Changing a minibinder against a nematode tafazzin, round by round

The surface that the binder covered on its target, a tafazzin family protein from Rhabditida, had two parts. One was a largely nonpolar helix face that included a lysine. The other was a short helix with flanking loops, offering aromatic rings, an arginine and small polar groups. The 63-residue binder lay against both with its second and third helices.

Target sequence: MDKSYGFQFQWPFPKNPNALYRFASKATLIAVLSACKLIFSLNMNRISVINKNRLLSALENKSRPLITISNHRSNMDDPLIWCLFTWREFFSNISRFRYTLAAHNICFTKAWHSWFFSLGKCVPVVRGEGVYQKGVDFCIEKLAENQWIHIFPEGKVTPIPIRIKWGVARMIMESPNPPILLPIWIHQMADVWPQSKPYYPRVGKHVTVLIGCEVDMKEHMWRFRTGSERERRKALADFVQEKLFNLGAQIDQTKF

Starting binder sequence: MEEFFKLFKNKEQAKEFLELMKRWAEKIAEIEENPDEMSDEEILKAVEKMFKEFIEFLEKLKN

This is the structural model for those sequences.
């Protein structure tokens, strides 16, 4: 067991992914998206996206790391939000498809769960162990490779906006190339997949995904140069939170 | 590699599975390299075919 990370299973990502792993990951992503698209098919539910071009344009820029952030109102926010892609858009971006963080005690409870979620590019994190843990280190490594990370910075599923965690600030500060930050607001996904029993998708619901404006962190890092590392992380986290919650205020009646 | 062969009753099933996965890998690469040459409907049909072939293989494995 690697004691520096606080969980009892092996790290599920290979150091040097081979062609078999990459294929298995793509196959897993295709299977998961197919299942999710069924929830929004046959008039069961609808998903709409506002300003989709902003996300597609950010993904076309493969020379910059991308961090997308969103609120978190349903356990199924990821992967359901990715139903916003057409199949063509998904395949155009499948090799760079997002890594996302998931609590180790929910998604990584058995060895085969760990393998399955690794193939789906879900990165285990241990709640309560702060910003210095292997899952955040891994994301920083992927940002150095200009990959796409999707983060739910609130750190848990919540019905109302809450103070975001500082892991995203560490990722931005420690990325060798400051990333593009793209806020996303998920409106009413809890109507499709609520936190309460029974645990199955509802029908007749409409989810709206609002894409915000790109924030080029290279142009903003000067704001966060002074003070202790903790003070700088807090200031950057506050900046990220402001971008996310200002976006949510455009469509969501919840008090921010 | 030896753990892989434990999933199958014989080497012919294992070979059949590897050929299926090779066809999947080739189709995914084709779609990924040429996304503008296929409509969303054509891509969906390709995805459906891949799952259909996999399900048919699983039925053979069960028997």
């Amino acid at each position: 067991m690697d004691k520096s990370y606080g969980f009892q299973f092996q790290w599920p990502f290979p150091k040097n992914p081979n062609a078999l792993y990459r294929f298995a990951s793509k196959a897993t992503l295709i299977a998961v998206l197919s299942a999710c698209k069924l929830i929004f098919s046959l008039n069961m539910n609808r998903i709409s996206v506002i300003n989709k071009n902003r996300l597609l344009s950010a993904l076309e820029n493969k020379s910059r790391p991308l961090i997308t952030i969103s609120n978190h109102r349903s356990n199924m926010d990821d992967p359901l939000i990715w139903c916003l892609f057409t199949w063509r858009e998904f395949f155009s971006n499948i090799s760079r498809f997002r890594y996302t963080l998931a609590a180790h005690n929910i998604c990584f409870t058995k060895a085969w769960h760990s393998w399955f979620f690794s193939l789906g590019k879900c990165v285990p994190v241990v709640r309560g162990e702060g910003v210095y843990q292997k899952g955040v280190d891994f994301c920083i490594e992927k940002l150095a490779e200009n990959q796409w990370i999707h983060i739910f910075p609130e750190g848990k599923v919540t019905p109302i906006p809450i103070r975001i965690k500082w892991g995203v600030a560490r990722m931005i500060m420690e990325s060798p190339n400051p990333p593009i930050l793209l806020p996303i607001w998920i409106h009413q996904m809890a109507d499709v997949w609520p936190q309460s029993k029974p645990y199955y998708p509802r029908v007749g619901k409409h989810v709206t995904v609002l894409i915000g404006c790109e924030v080029d962190m290279k142009e903003h890092m000067w704001r966060f140069r002074t003070g202790s590392e903790r003070e700088r992380r807090k200031a950057l986290a506050d900046f990220v939170q402001e971008k996310l919650f200002n976006l949510g205020a455009q469509i969501d009646q919840t008090k921010f | 590699m030896e753990e892989f062969f434990k999933l199958f009753k014989n080497k012919e099933q294992a070979k059949e599975f590897l050929e299926l996965m090779k066809r999947w890998a080739e189709k995914i690469a084709e779609i990924e390299e040429n996304p503008d040459e296929m409509s969303d409907e054509e891509i969906l049909k390709a995805v459906e075919k891949m799952f259909k072939e996999f399900i048919e293989f699983l039925e053979k494995l069960k028997n």

All structures and outcomes here were predicted by computer, and none was measured in an experiment. Each round altered the best design so far and was compared with it, and changes were carried forward only when the calculation favored them.

The first round changed the binder's isoleucine 28 to methionine. In the second helix, Ile28 had rested against the target's Phe23 and Ile30. The calculation strongly disfavored the change and could not place the binder reliably. Methionine is also nonpolar, but it is longer, unbranched and more flexible, which suggested that shape mattered here as well as hydrophobicity.

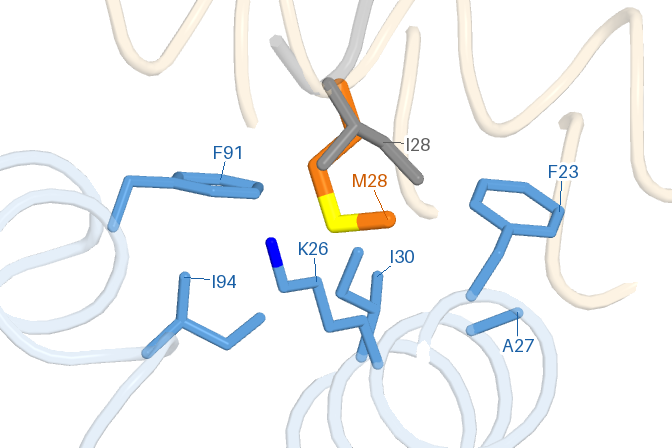
Isoleucine 28 to methionine near the target's Phe23, Lys26 and Ile30, with the old side chain gray, the new one orange and target residues blue. Dashes in these pictures mark polar contacts in a single prediction; some don't hold up in repeat predictions, and the text doesn't count them.

Next, phenylalanine 51 in the binder's third helix became proline. Its ring had covered the target's Ile30, Ala31 and Ser34. This variant was heavily disfavored, and its position on the target was uncertain. Proline lacks both the broad ring and the backbone NH that a helix needs, so it probably gave up contact while distorting the helix.

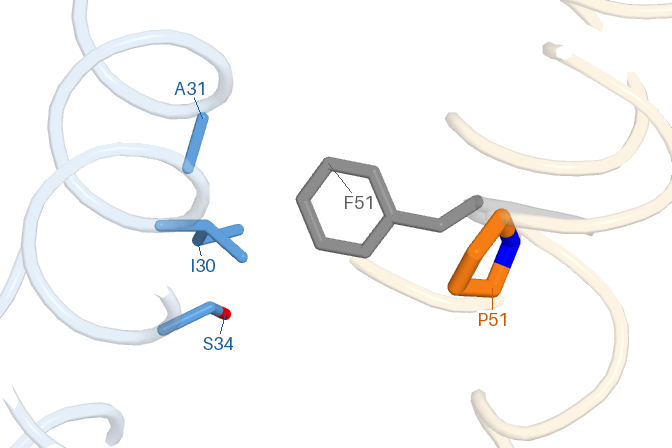
Phenylalanine 51 to proline, laid onto the earlier design's pose beside the target's Ile30, Ala31 and Ser34.

Round three took the binder's isoleucine 43 to phenylalanine. Also in the third helix, Ile43 had nestled among the target's Trp87, Arg88 and Phe91. The calculation came down firmly against it, yielding no dependable arrangement of the two chains. Aromatic neighbors can make another ring seem attractive, but this space may have suited only a compact side chain.

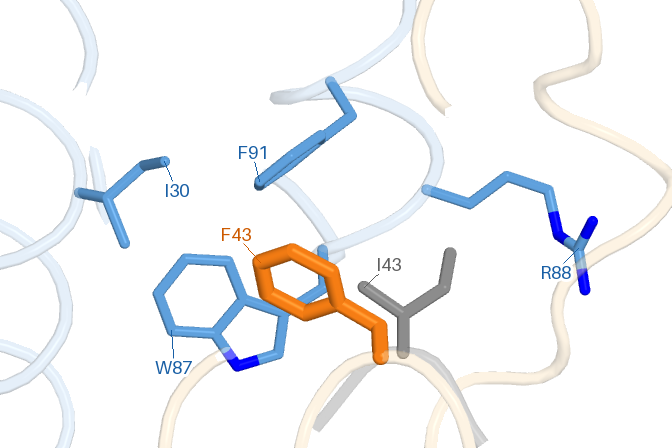
Isoleucine 43 to phenylalanine among the target's Ile30, Trp87, Arg88 and Phe91.

One helical turn along, the fourth round changed valine 47 to threonine. The binder's valine had touched the target's Trp87 and Phe91. Threonine was strongly disfavored, with no trustworthy model of the complex. The two residues are nearly the same shape, so the likely cost was burying a hydroxyl against aromatic rings without a good hydrogen-bond partner.

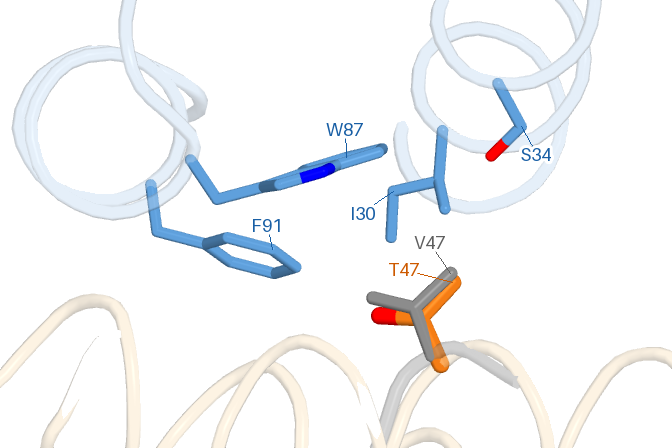
Valine 47 to threonine, overlaid on the earlier pose with the target's Ile30, Ser34, Trp87 and Phe91.

In round five, the binder's aspartate 36 became glycine. At the end of the second helix, Asp36 had only grazed the target's Arg88. The calculation disfavored this, though less severely than the previous changes, and left the placement in doubt. So faint a contact explained little, although glycine may have loosened the helix end or removed a useful negative charge near the arginine.

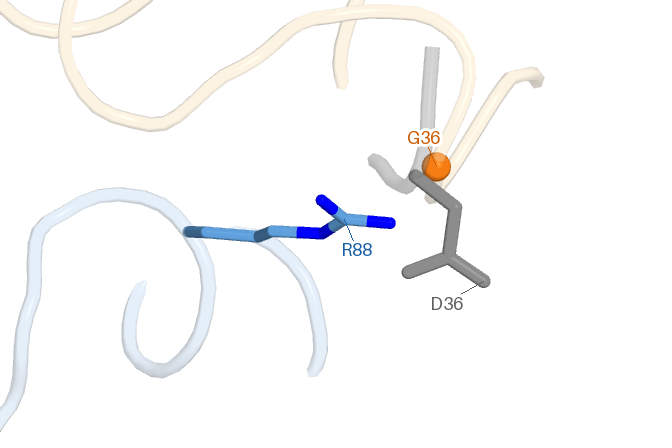
Aspartate 36 to glycine next to the target's Arg88.

Round six paired methionine 1 to leucine with proline 35 to valine. The binder's Met1 had no lasting contact with the target, while Pro35, near the end of the second helix, had hydrogen-bonded through its backbone to the target's Arg88. The pair was strongly favored by the calculation and became the best design so far.

Val35 kept the backbone bond and also settled against the target's Arg88, Phe91 and Ser92, and the binder's Asp36 gained a backbone hydrogen bond to Arg88. Leu1 still made no steady contact. Valine's branched side chain and less constrained backbone may have improved the local fit, but neither change was tested alone, so the credit belonged to the pair.

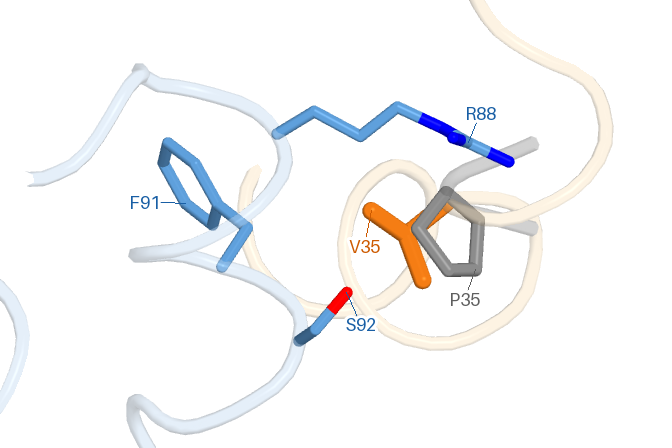
Proline 35 to valine with the target's Arg88, Phe91 and Ser92.

With Leu1 and Val35 in place, round seven changed isoleucine 28 to tryptophan. In this design the binder's Ile28 lay against the target's Phe23, Lys26 and Ile30. Tryptophan was disfavored by a wide margin, and no convincing binding arrangement emerged. Together with the methionine result, this suggested a snug site with little room for a longer or bulkier group.

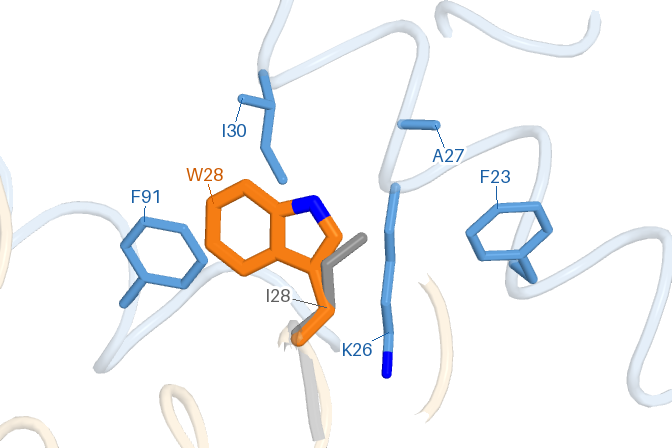
Isoleucine 28 to tryptophan, superimposed on the earlier pose near the target's Phe23, Lys26, Ala27, Ile30 and Phe91.

The eighth round changed the binder's phenylalanine 51 to tyrosine, at a ring that was now contacting the target's Ile30 and Ala31. The calculation strongly disfavored it. Tyr51 touched the target's Ser34 and formed a hydrogen bond with it, and the binder's Ile28 reached the target's Ala27, but the ring left Ile30 and Ala31. The new hydrogen bond apparently did not make up for the lost nonpolar contact.

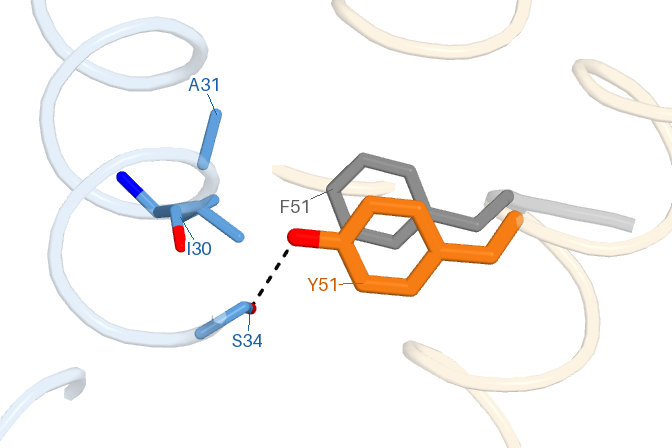
Phenylalanine 51 to tyrosine beside the target's Ile30, Ala31 and Ser34.

Round nine combined methionine 21 to serine with phenylalanine 51 to tyrosine. The binder's Met21, in the second helix, had leaned on the target's Phe23, and Phe51 on Ile30 and Ala31. This combination was disfavored, although by less than tyrosine alone.

Ser21 scarcely reached Phe23, and Tyr51 again moved to Ser34, without the hydrogen bond. The binder's Ile28 gained the target's Ala27, while its Leu44 lost the target's Trp87. The binder's Asp40 formed a salt bridge with the target's Arg88, but both Asp36 and Asp40 lost their backbone-mediated hydrogen bonds to that residue. These losses were consistent with a poorer fit, but did not explain why adding serine softened the setback.

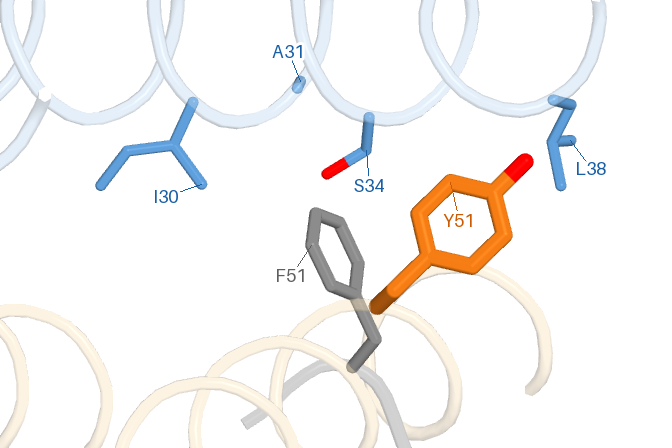
Phenylalanine 51 to tyrosine, one of this round's changes, with the target's Ile30, Ala31, Ser34 and Leu38.

The tenth round changed glutamate 32 to alanine. From the binder's second helix, Glu32 had formed a salt bridge with the target's Lys26, touched Ile94 and hydrogen-bonded to Ser95. Alanine was sharply disfavored, leaving the binder without a well-defined position. A methyl group can supply neither the charge nor the reach, so the link between the two parts of the target surface was probably lost.

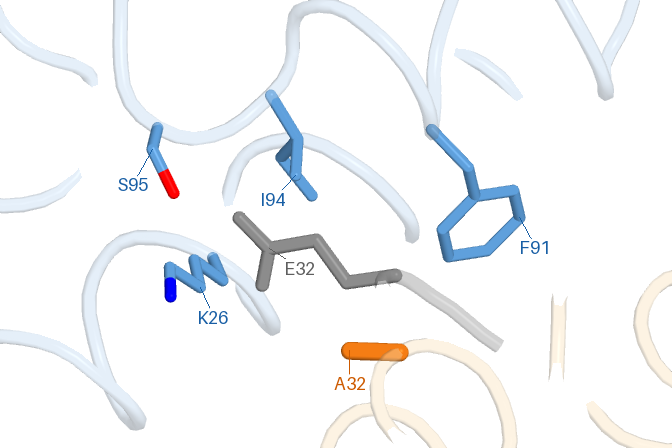
Glutamate 32 to alanine near the target's Lys26, Phe91, Ile94 and Ser95.

In round eleven, the binder's isoleucine 31, which had met the target's Phe91 from the second helix, became phenylalanine. The calculation disfavored the swap. The new ring still touched Phe91, and other contacts appeared: the binder's Trp24 with the target's Ile30, its Phe51 with the target's Ala35, and a salt bridge from its Asp40 to Arg88. However, the binder's Val35 lost Phe91 and Ser92, and Asp36 lost its backbone bond to Arg88. The larger ring seemed to displace the end of the helix.

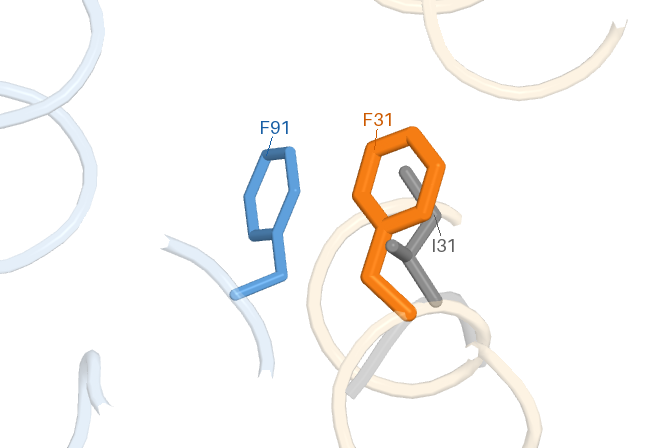
Isoleucine 31 to phenylalanine against the target's Phe91.

Round twelve made two changes in the binder's second helix, alanine 25 to glutamate and glutamate 32 to arginine. Ala25 had sat against the target's Phe23, and Glu32 had engaged Lys26, Ile94 and Ser95. Together they were strongly disfavored, and the complex could not be modelled with confidence. Arginine would face the like charge of Lys26, and glutamate would put a charge against an aromatic ring, so either or both could have been responsible.

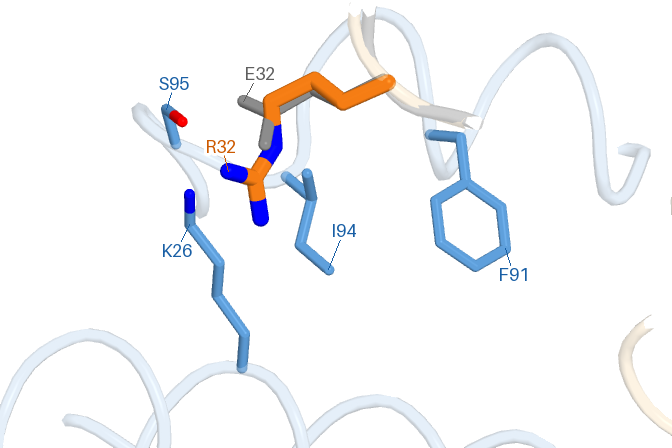
Glutamate 32 to arginine, laid onto the earlier pose with the target's Lys26, Phe91, Ile94 and Ser95.

The thirteenth round changed the binder's isoleucine 43 to glutamate, amid the target's Trp87, Arg88 and Phe91. The calculation weighed heavily against this variant and gave no reliable placement. Although Arg88 offered an opposite charge, a carboxylate here would probably be shielded from water by the rings. With phenylalanine also disfavored, the site appeared to need a side chain both nonpolar and compact.

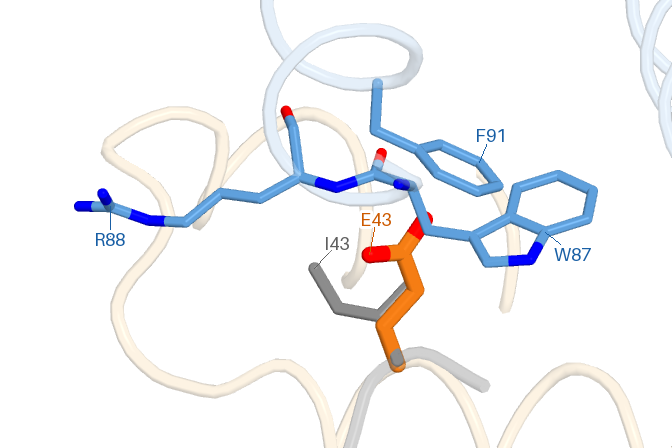
Isoleucine 43 to glutamate, overlaid on the earlier pose among the target's Trp87, Arg88 and Phe91.

Round fourteen joined isoleucine 43 to phenylalanine with phenylalanine 51 to leucine. The binder's Ile43 had contacted the target's Trp87, Arg88 and Phe91, and Phe51 had contacted Ile30 and Ala31. Again the result was strongly disfavored, with the binder's location unresolved. Phe43 alone had done comparably badly in the starting design, so this round revealed little about leucine at position 51.

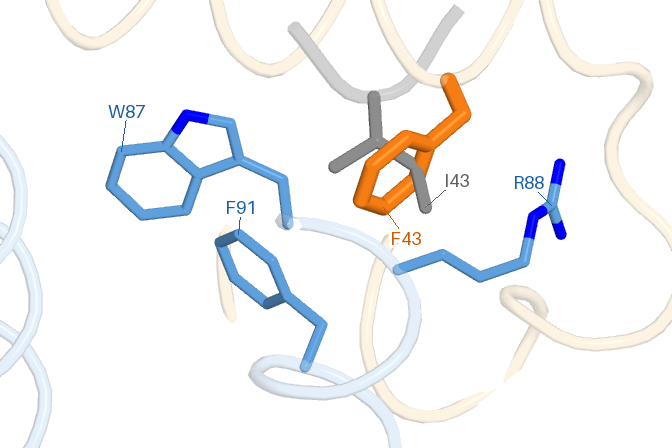
Isoleucine 43 to phenylalanine, one change of the pair, beside the target's Trp87, Arg88 and Phe91.

In round fifteen, the binder's alanine 25 became glycine, removing the methyl group that had touched the target's Phe23. Small as it was, the change was strongly disfavored. Gly25 hardly met the ring, and the binder's Met21, Trp24 and Ile28 all lost it too. Trp24 gained the target's Ile30, Ile28 gained Ala27, and Asp40 formed a salt bridge with Arg88. The methyl group probably helped hold the whole cluster around Phe23, both by direct contact and by stabilizing the helix.

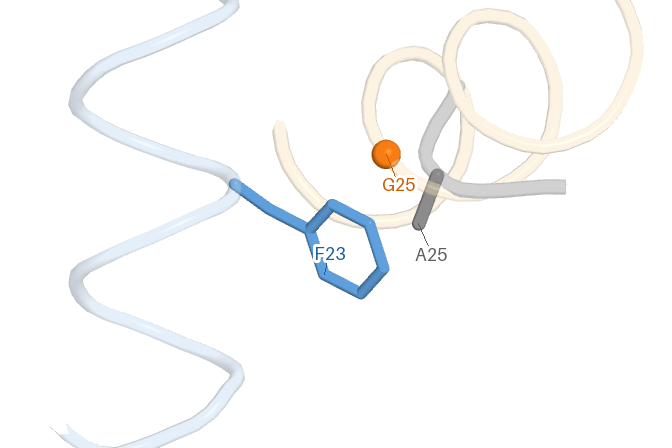
Alanine 25 to glycine next to the target's Phe23.

Round sixteen changed the binder's aspartate 40 to glutamate. At the start of the third helix, Asp40 had hydrogen-bonded to the target's Thr86 and to the backbone of Arg88. This change was favored by the calculation and was kept. Glu40 lay against Thr86 and Trp87 and hydrogen-bonded to the backbone of both Trp87 and Arg88, giving up the bond to Thr86. The extra methylene probably let the carboxylate reach the exposed NH groups at the start of the target's helix, a natural site for a negative charge.

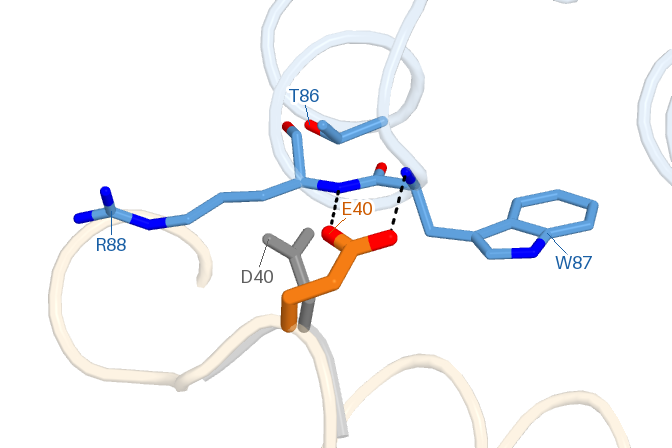
Aspartate 40 to glutamate with the target's Thr86, Trp87 and Arg88.

The best design overall thus carried methionine 1 to leucine, proline 35 to valine and aspartate 40 to glutamate. The calculation strongly favored it over the starting design and modelled its interface with confidence.

Final binder sequence: LEEFFKLFKNKEQAKEFLELMKRWAEKIAEIEENVDEMSEEEILKAVEKMFKEFIEFLEKLKN

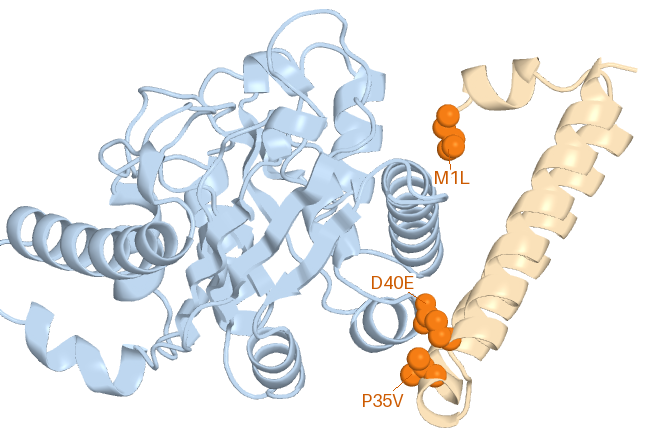
The final complex, with the target pale blue, the binder pale orange and the side chains that differ from the start as orange spheres.

On this target, the predictions favored closely fitted nonpolar side chains at the center of the interface. The binder's Met21, Trp24, Ala25 and Ile28 surrounded the target's Phe23, and Phe51 covered its Ile30 and Ala31. The binder's Ile31, Ile43, Leu44 and Val47 supplied aliphatic surfaces for the target's Trp87 and Phe91. At the edges, the predictions favored glutamate at binder position 32 for the target's Lys26 and Ser95, glutamate at 40 for the backbone of Trp87 and Arg88, and valine at 35, tested only alongside Leu1, with Asp36 retained beside it.

They disfavored longer or bulkier side chains at binder positions 28, 31 and 43, polar groups at 43, 47 and 51, glycine at 25 or 36, proline at 51, and loss of the negative charge at 32. An added hydrogen bond or salt bridge was no guarantee of better predicted binding when it came at the expense of the existing fit.